# Fitting a minibinder to a DksA C4-type domain

An isoleucine near the N terminus stands out at this site, offering a branched hydrocarbon side chain to the binder's third and fourth helices. It belongs to a DksA C4-type domain-containing protein from Candidatus Yanofskybacteria, the target of our 89-residue minibinder.

Target sequence: MTIDELQKLYESLEAEEKTLKDQLNRIANKNPAVKGDYEVRVPNYGDEDEENIQESVDLDSNMAMVNELETKLREIEETKKKIKDGTYGKTN

Starting binder: SEEEEEEEIIEEIEAEAKELKKDLKPDSREPLKALWKQIKALKSEDGEEDDEEIQNLFASYITLLDKIKAQGNPKAAKKLQKIIQKFAS

Here is the predicted structure of the unmutated complex.
């Protein structure tokens, strides 16, 4: 790969990383004790039982999305690390 | 002549690296020196540059760029980006 191709790749990875972090921040809180870990925000519904059922369904959906976004973010971080180590594109 | 043009590009890069050095904290000057040695070595080689050398140069560049940005020095970051653009052109 040329320097120009590496530059474009790294910029695209950073842009996608920002997009994913923005999406995560809308539905979760960053866990300061663990890098790259997010905790789903618990919606603040009333104390009525029907609202508690809806809270449980919304929480499950957000947890699934957080897991998907975290996986994609982790893959981007790994690719960026390979670029900074000079090992991008090498097979194990 | 193409030899004179390449020498002029190397001289421009060297001059800009010297100016960039003045803007850096001491702990960033050694990485800049290492990067400039990689640039000079690649420009002086006859034949095709291999992918490993190109990736190593980019790794050194992006690591230094990220360090300069973390130090809050956008002028130095721009100067470094200009140096790499001249090398790649």
């Amino acid at each position: 790969m040329t320097i120009d191709e590496l530059q474009k790749l790294y910029e695209s990875l950073e842009a996608e990383e920002k997009t994913l972090k923005d999406q995560l921040n809308r539905i979760a809180n960053k866990n300061p004790a663990v890098k790259g870990d997010y905790e789903v925000r618990v919606p603040n519904y009333g104390d009525e039982d029907e609202e508690n059922i809806q809270e449980s369904v919304d929480l499950d959906s957000n947890m699934a999305m957080v897991n998907e976004l975290e996986t994609k973010l982790r893959e981007i971080e790994e690719t960026k690390k390979k670029i900074k180590d000079g090992t991008y594109g090498k097979t194990n | 002549s193409e030899e004179e043009e390449e020498e002029e590009i190397i001289e421009e890069i060297e001059a800009e690296a010297k100016e960039l050095k003045k803007d850096l904290k001491p702990d960033s000057r050694e990485p800049l020196k290492a990067l400039w040695k990689q640039i000079k070595a690649l420009k002086s080689e006859d034949g095709e540059e291999d992918d490993e050398e190109i990736q190593n140069l980019f790794a050194s560049y992006i690591t230094l760029l990220d360090k300069i940005k973390a130090q809050g020095n956008p002028k130095a970051a721009k100067k470094l980006q200009k140096i790499i653009q001249k090398f790649a052109s």

Every structure and change in binding here is predicted, not measured. Each step applies swaps to the incumbent, the best binder so far, and they carry forward only if the variant displaces it. Swapped residues always belong to the binder.

## Step 1. N56L/F58Y/I62W/I84Q

On helix 3, N56 grazes target G86, F58 nestles among target I3, L6, Q7, Y10 and I83, and I62 meets target Y10 and K84. On helix 4, I84 brushes target I3.

According to the prediction, these swaps make the binder far worse at holding the target. No reliable complex emerges. Enlarging both F58 and I62 may crowd a snug patch.

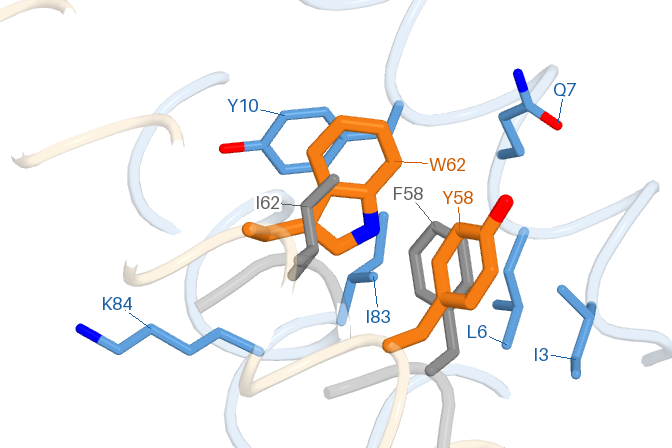
F58Y and I62W near target I3, L6, Y10 and K84, with old side chains gray, new ones orange and target residues blue. Throughout, dashed lines are the polar contacts of just the one model drawn; the discussion ignores those that don't recur across predictions.

## Step 2. Y61W/I62M/F87L

Y61 skims target Q7, I62 lies against target Y10 and K84, and F87, on helix 4, covers target I3.

Carrying these swaps, the binder is expected to attach less firmly. M62 and L87 keep their partners, while W61 finds none. Target I3 gains binder I84 but loses binder L57 and F58, which may be a poor trade.

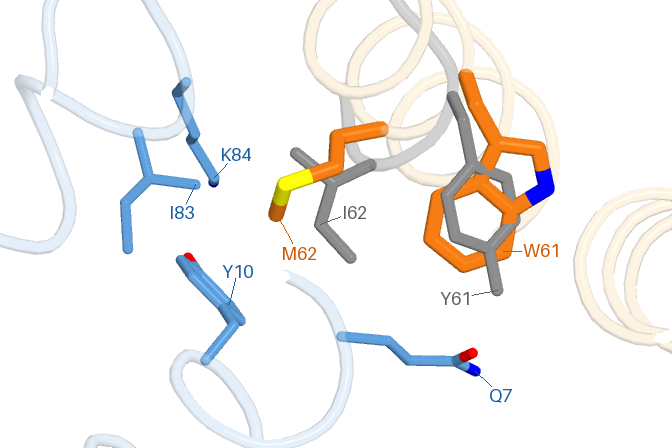
I62M and Y61W near target Q7, Y10, I83 and K84.

## Step 3. Q55H/N56Y/I84T

Q55 rests on target G86 and hydrogen-bonds to the backbone of target Y88. N56 and I84 make only glancing contact.

Bearing these substitutions, the binder is predicted to bind much less strongly. H55 keeps the hydrogen bond and leans on target L6 and Y88, Y56 makes no lasting contact, and T84 still brushes target I3. These contacts do not explain the drop.

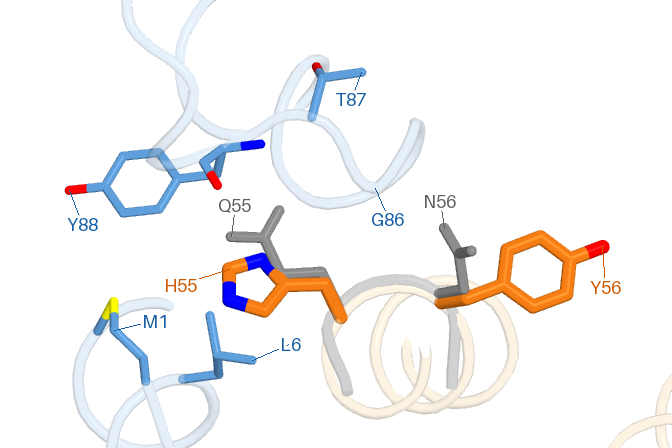
Q55H and N56Y near target L6, G86 and Y88.

## Step 4. N56L/L57D/F58H/A88L

N56 lies at the edge of the site, while L57, F58 and helix 4's A88 surround target I3.

Modelled binding is severely impaired, and the binder's placement becomes uncertain. Putting a carboxylate and a polar ring against hydrocarbon plausibly costs water contacts that the target cannot replace.

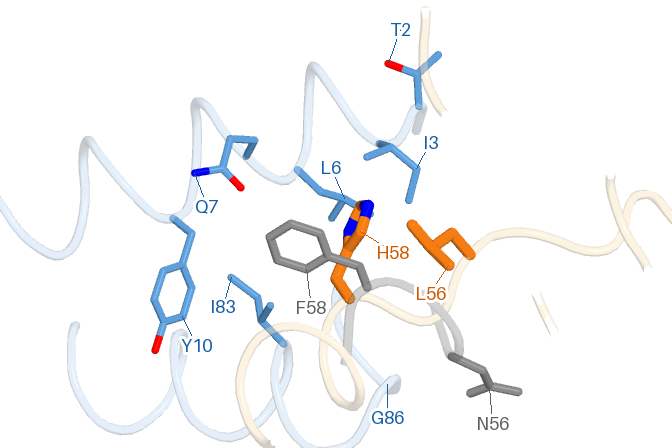
F58H and N56L, overlaid on the incumbent's pose, near target I3, Y10 and G86.

## Step 5. I54M/F58N/A59W

I54 touches target T2 and I3, F58 fills the central patch, and A59 sits against target K84.

The variant's predicted affinity falls sharply, with no dependable docking. Asparagine probably underfills the space of a phenyl ring, while tryptophan may overfill that of a methyl group.

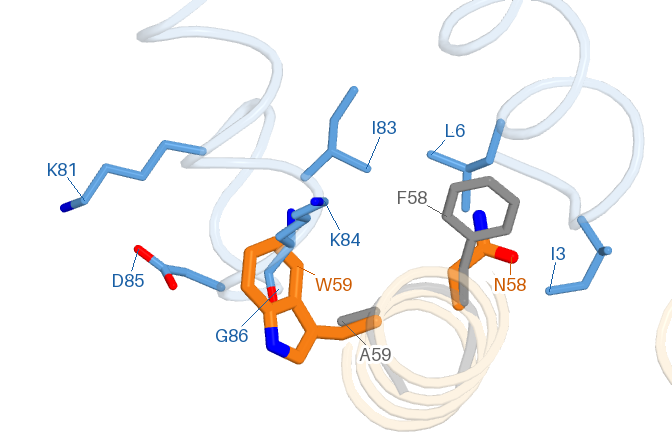
F58N and A59W, overlaid on the incumbent's pose, near target I3, I83 and K84.

## Step 6. S28D/Q55V/S60A

S28, on helix 2, and S60, on helix 3, have no steady target partner. Q55 meets target G86 and the Y88 backbone.

According to the prediction, these swaps make the binder better at holding the target, and the variant becomes the incumbent. V55 stays against target G86 without the hydrogen bond, D28 and A60 remain out of contact, and binder E52 gains a salt bridge to target K90. That bridge may help, as may alanine's preference for helices, but no swap can be credited alone.

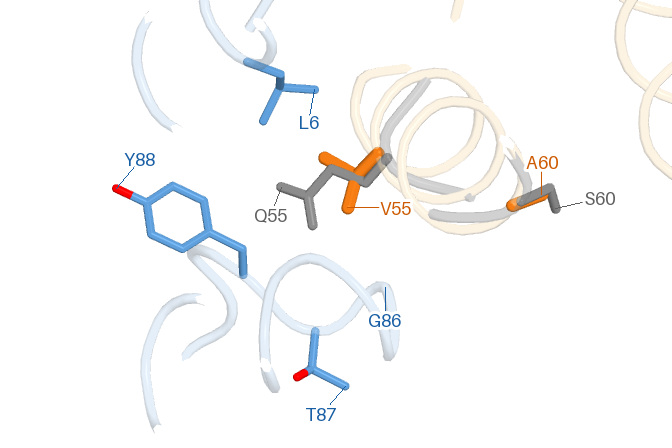
Q55V and S60A near target L6, G86 and Y88.

## Step 7. V55T/A59S/I84P/F87H

V55 contacts target G86 and A59 target K84. F87 and, faintly, I84 reach target I3.

With these swaps, the binder is expected to attach far less firmly, and its position is unresolved. Nonpolar contacts turn polar, and proline, lacking a backbone NH, may disrupt helix 4.

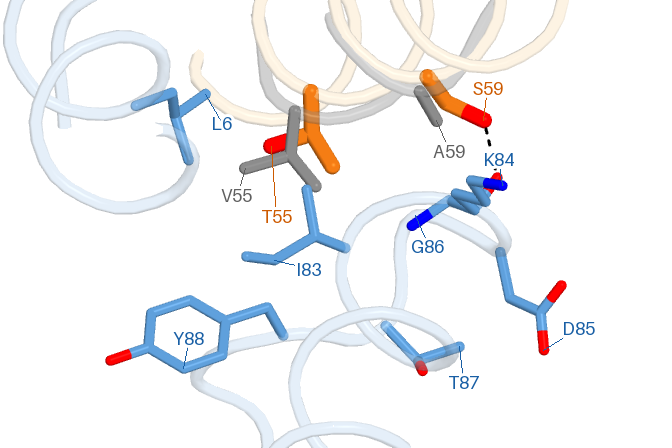
A59S and V55T near target K84, G86 and Y88.

## Step 8. I54Y/I62F/F87L

I54 and F87 flank target I3, while I62 adjoins target Y10 and K84.

So substituted, the binder is predicted to bind much less strongly. No trustworthy pose is found, perhaps because rigid rings fit badly into spaces suited to isoleucine.

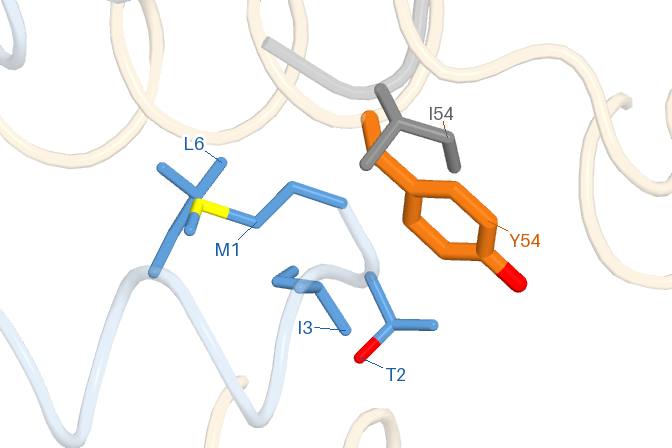
I54Y near target M1, T2, I3 and L6.

## Step 9. F58Y/I62F/A88I

F58 and I62 share target Y10, and A88 touches target I3.

Computed binding is greatly impaired, leaving no credible arrangement to inspect. Every swap adds bulk, so crowding is a reasonable guess.

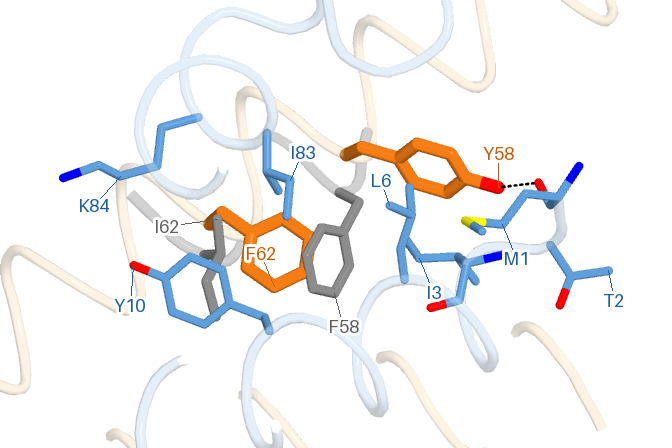
F58Y and I62F near target I3, L6, Y10 and K84.

## Step 10. E52D/N56E/D66E/K86R

E52 pairs with target K90, and N56 grazes target G86. D66 hydrogen-bonds to target Y10 and forms a salt bridge with target K84, close to the like-charged target E14. K86, on helix 4, has no steady partner.

The variant's predicted affinity increases, making it the incumbent. E56 takes over the bridge to target K90, with D52 resting against that lysine. E66 keeps the polar interactions of D66, and R86 stays out of contact. The extra negative charge near target K90 may help, though its share is not isolated.

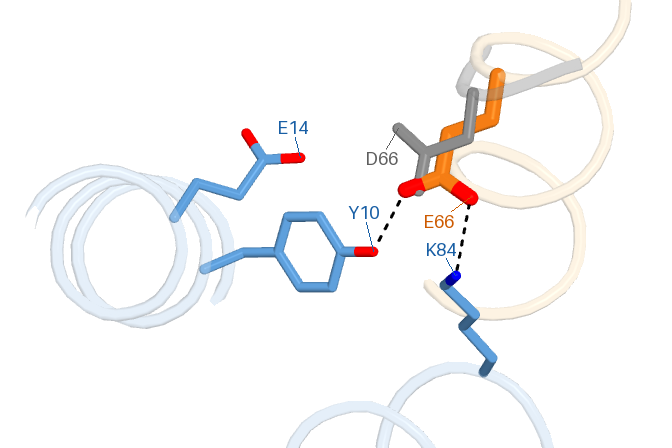
D66E near target Y10, E14 and K84.

## Step 11. D51L/V55I/L57F/I84Y

D51 hydrogen-bonds to the backbone of target M1, and V55 now touches target G86 and Y88. L57 and, lightly, I84 meet target I3.

According to the prediction, these swaps leave the binder far worse at holding the target. I55 and F57 keep their partners, and Y84 contacts target I3 and hydrogen-bonds to target Q7. However, L51 cannot keep its hydrogen bond, binder I54 leaves target T2, and binder D52 and E56 release target K90. Those losses apparently outweigh the gains.

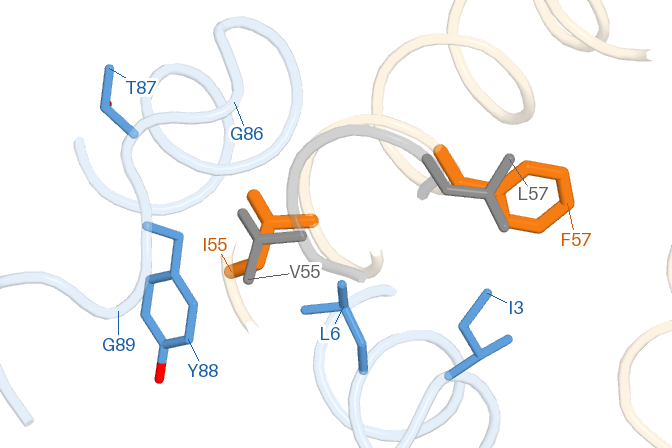
V55I and L57F near target I3, L6, G86 and Y88.

## Step 12. D52E/F58K/I84M/A88L

D52 rests against target K90. F58 occupies the central patch, with A88 and the more peripheral I84 beside target I3.

Carrying these swaps, the binder is expected to attach much less firmly, and no convincing complex forms. Burying lysine's charge is a likely cost. Every replacement of F58 has left the pose uncertain, though always alongside other swaps.

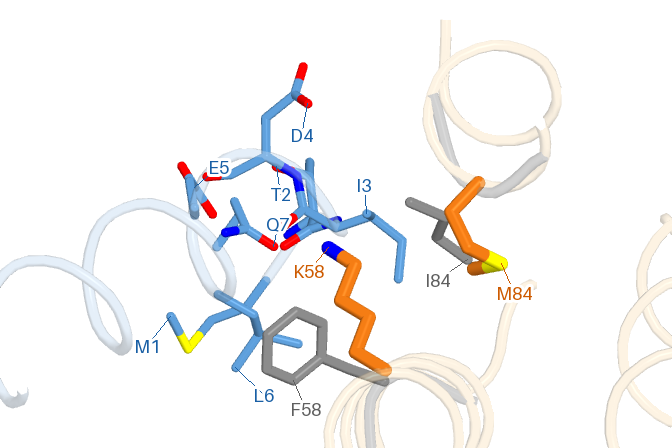
F58K and I84M, overlaid on the incumbent's pose, near target I3, L6 and Q7.

## Step 13. I54V/V55F/E56W/A59W

I54 meets target T2 and I3, V55 target G86 and Y88, E56 target K90, and A59 target K84.

Bearing these substitutions, the binder is predicted to bind far less strongly and cannot be placed reliably. W56 cannot form a salt bridge, and the large rings may push helix 3 off the target.

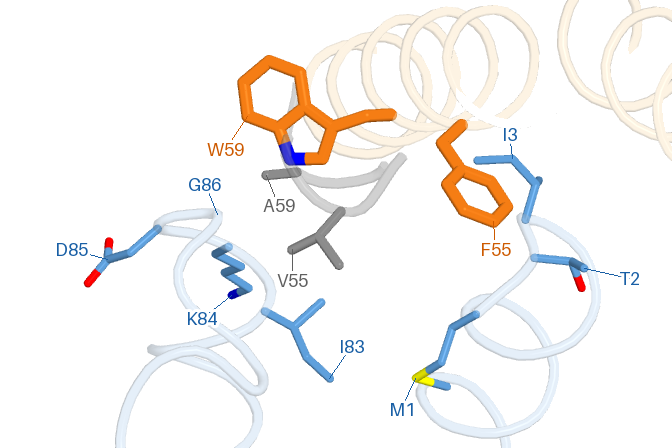
A59W and V55F, overlaid on the incumbent's pose, near target I83, K84 and G86.

## Step 14. K21A/K37E/E48P

K21 on helix 1, K37 on helix 2 and E48 in a loop all lack steady target contacts.

Modelled binding is heavily impaired. The new residues make no lasting contact either, yet the binder docks differently. Contacts cannot explain this, but altered charge or loop shape might.

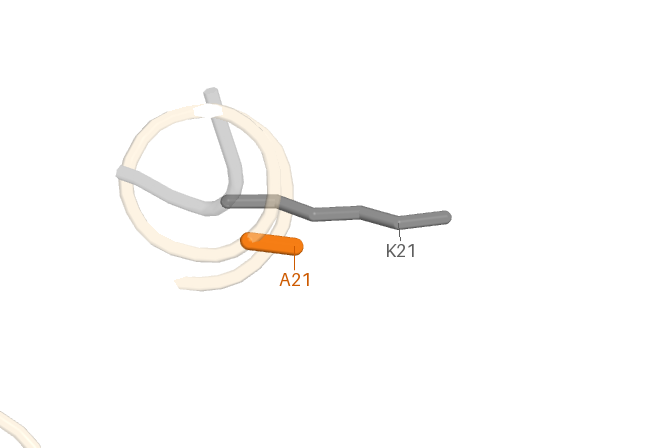
K21A, with the incumbent overlaid on the variant's pose and no target residue near enough to draw.

## Step 15. D52E/I54K/I62L

D52 touches target K90, I54 target T2 and I3, and I62 target Y10 and K84.

The variant's predicted affinity decreases steeply. E52 bridges to target K90, but binder E56 no longer does. K54 retains only target I3, and L62 only target Y10. A relocated bridge seemingly cannot offset thinner packing.

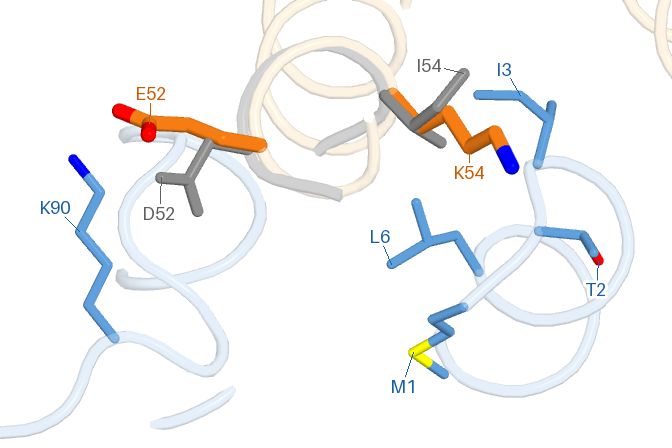
I54K and D52E near target T2, I3 and K90.

## Step 16. I54T/I84F/F87L

I54 contacts target T2 and I3. F87 covers target I3, which I84 only brushes.

According to the prediction, these swaps make the binder much worse at holding the target. T54 keeps its partners and F84 reaches target I3, but binder L87 and F58 lose that isoleucine, and binder D52 and E56 lose target K90. Repacking around target I3 may shift the whole interface.

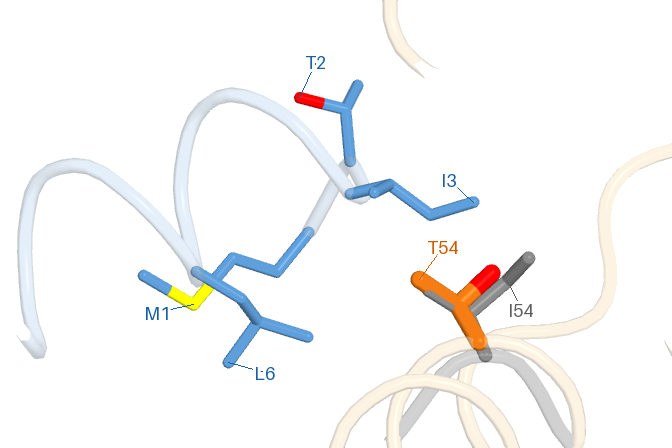
I54T near target M1, T2, I3 and L6.

## What the target asks of a binder

The overall best design comes from step 10 and carries S28D/E52D/Q55V/N56E/S60A/D66E/K86R. It is predicted to bind far better than the start, with a confidently modelled interface.

Final binder: SEEEEEEEIIEEIEAEAKELKKDLKPDDREPLKALWKQIKALKSEDGEEDDDEIVELFAAYITLLEKIKAQGNPKAAKKLQKIIQRFAS

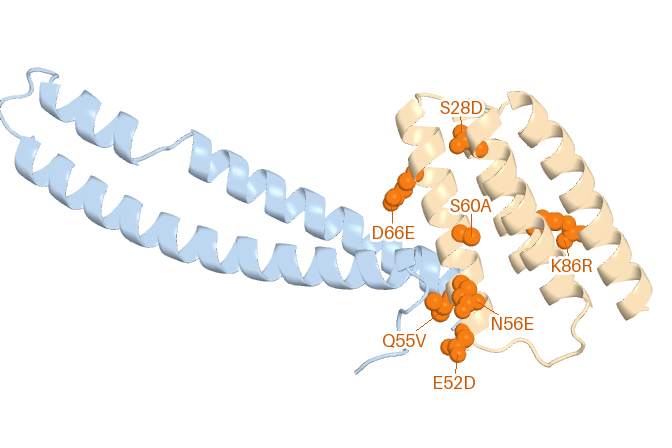
The final complex, with the target pale blue, the binder pale orange and side chains that differ from the start as orange spheres.

The predictions favor a close-fitting nonpolar centre. Binder F58 spans the patch from target I3 to Y10 and I83, while binder I54, L57, F87 and A88 enclose target I3. Binder V55 suits the target's G86–Y88 loop, and binder A59 and I62 fit against target K84.

At the rim, they favor acidic binder residues: D51 for the target M1 backbone, D52 and E56 for target K90, and E66 for target Y10 and K84.

They disfavor polar or charged replacements in the centre, larger rings at binder positions 54, 55, 59 and 62, and gaining contacts at binder position 84 at the expense of established ones. Even swaps away from the interface can change the modelled pose. Because swaps always come in groups, these preferences are inferences from combinations.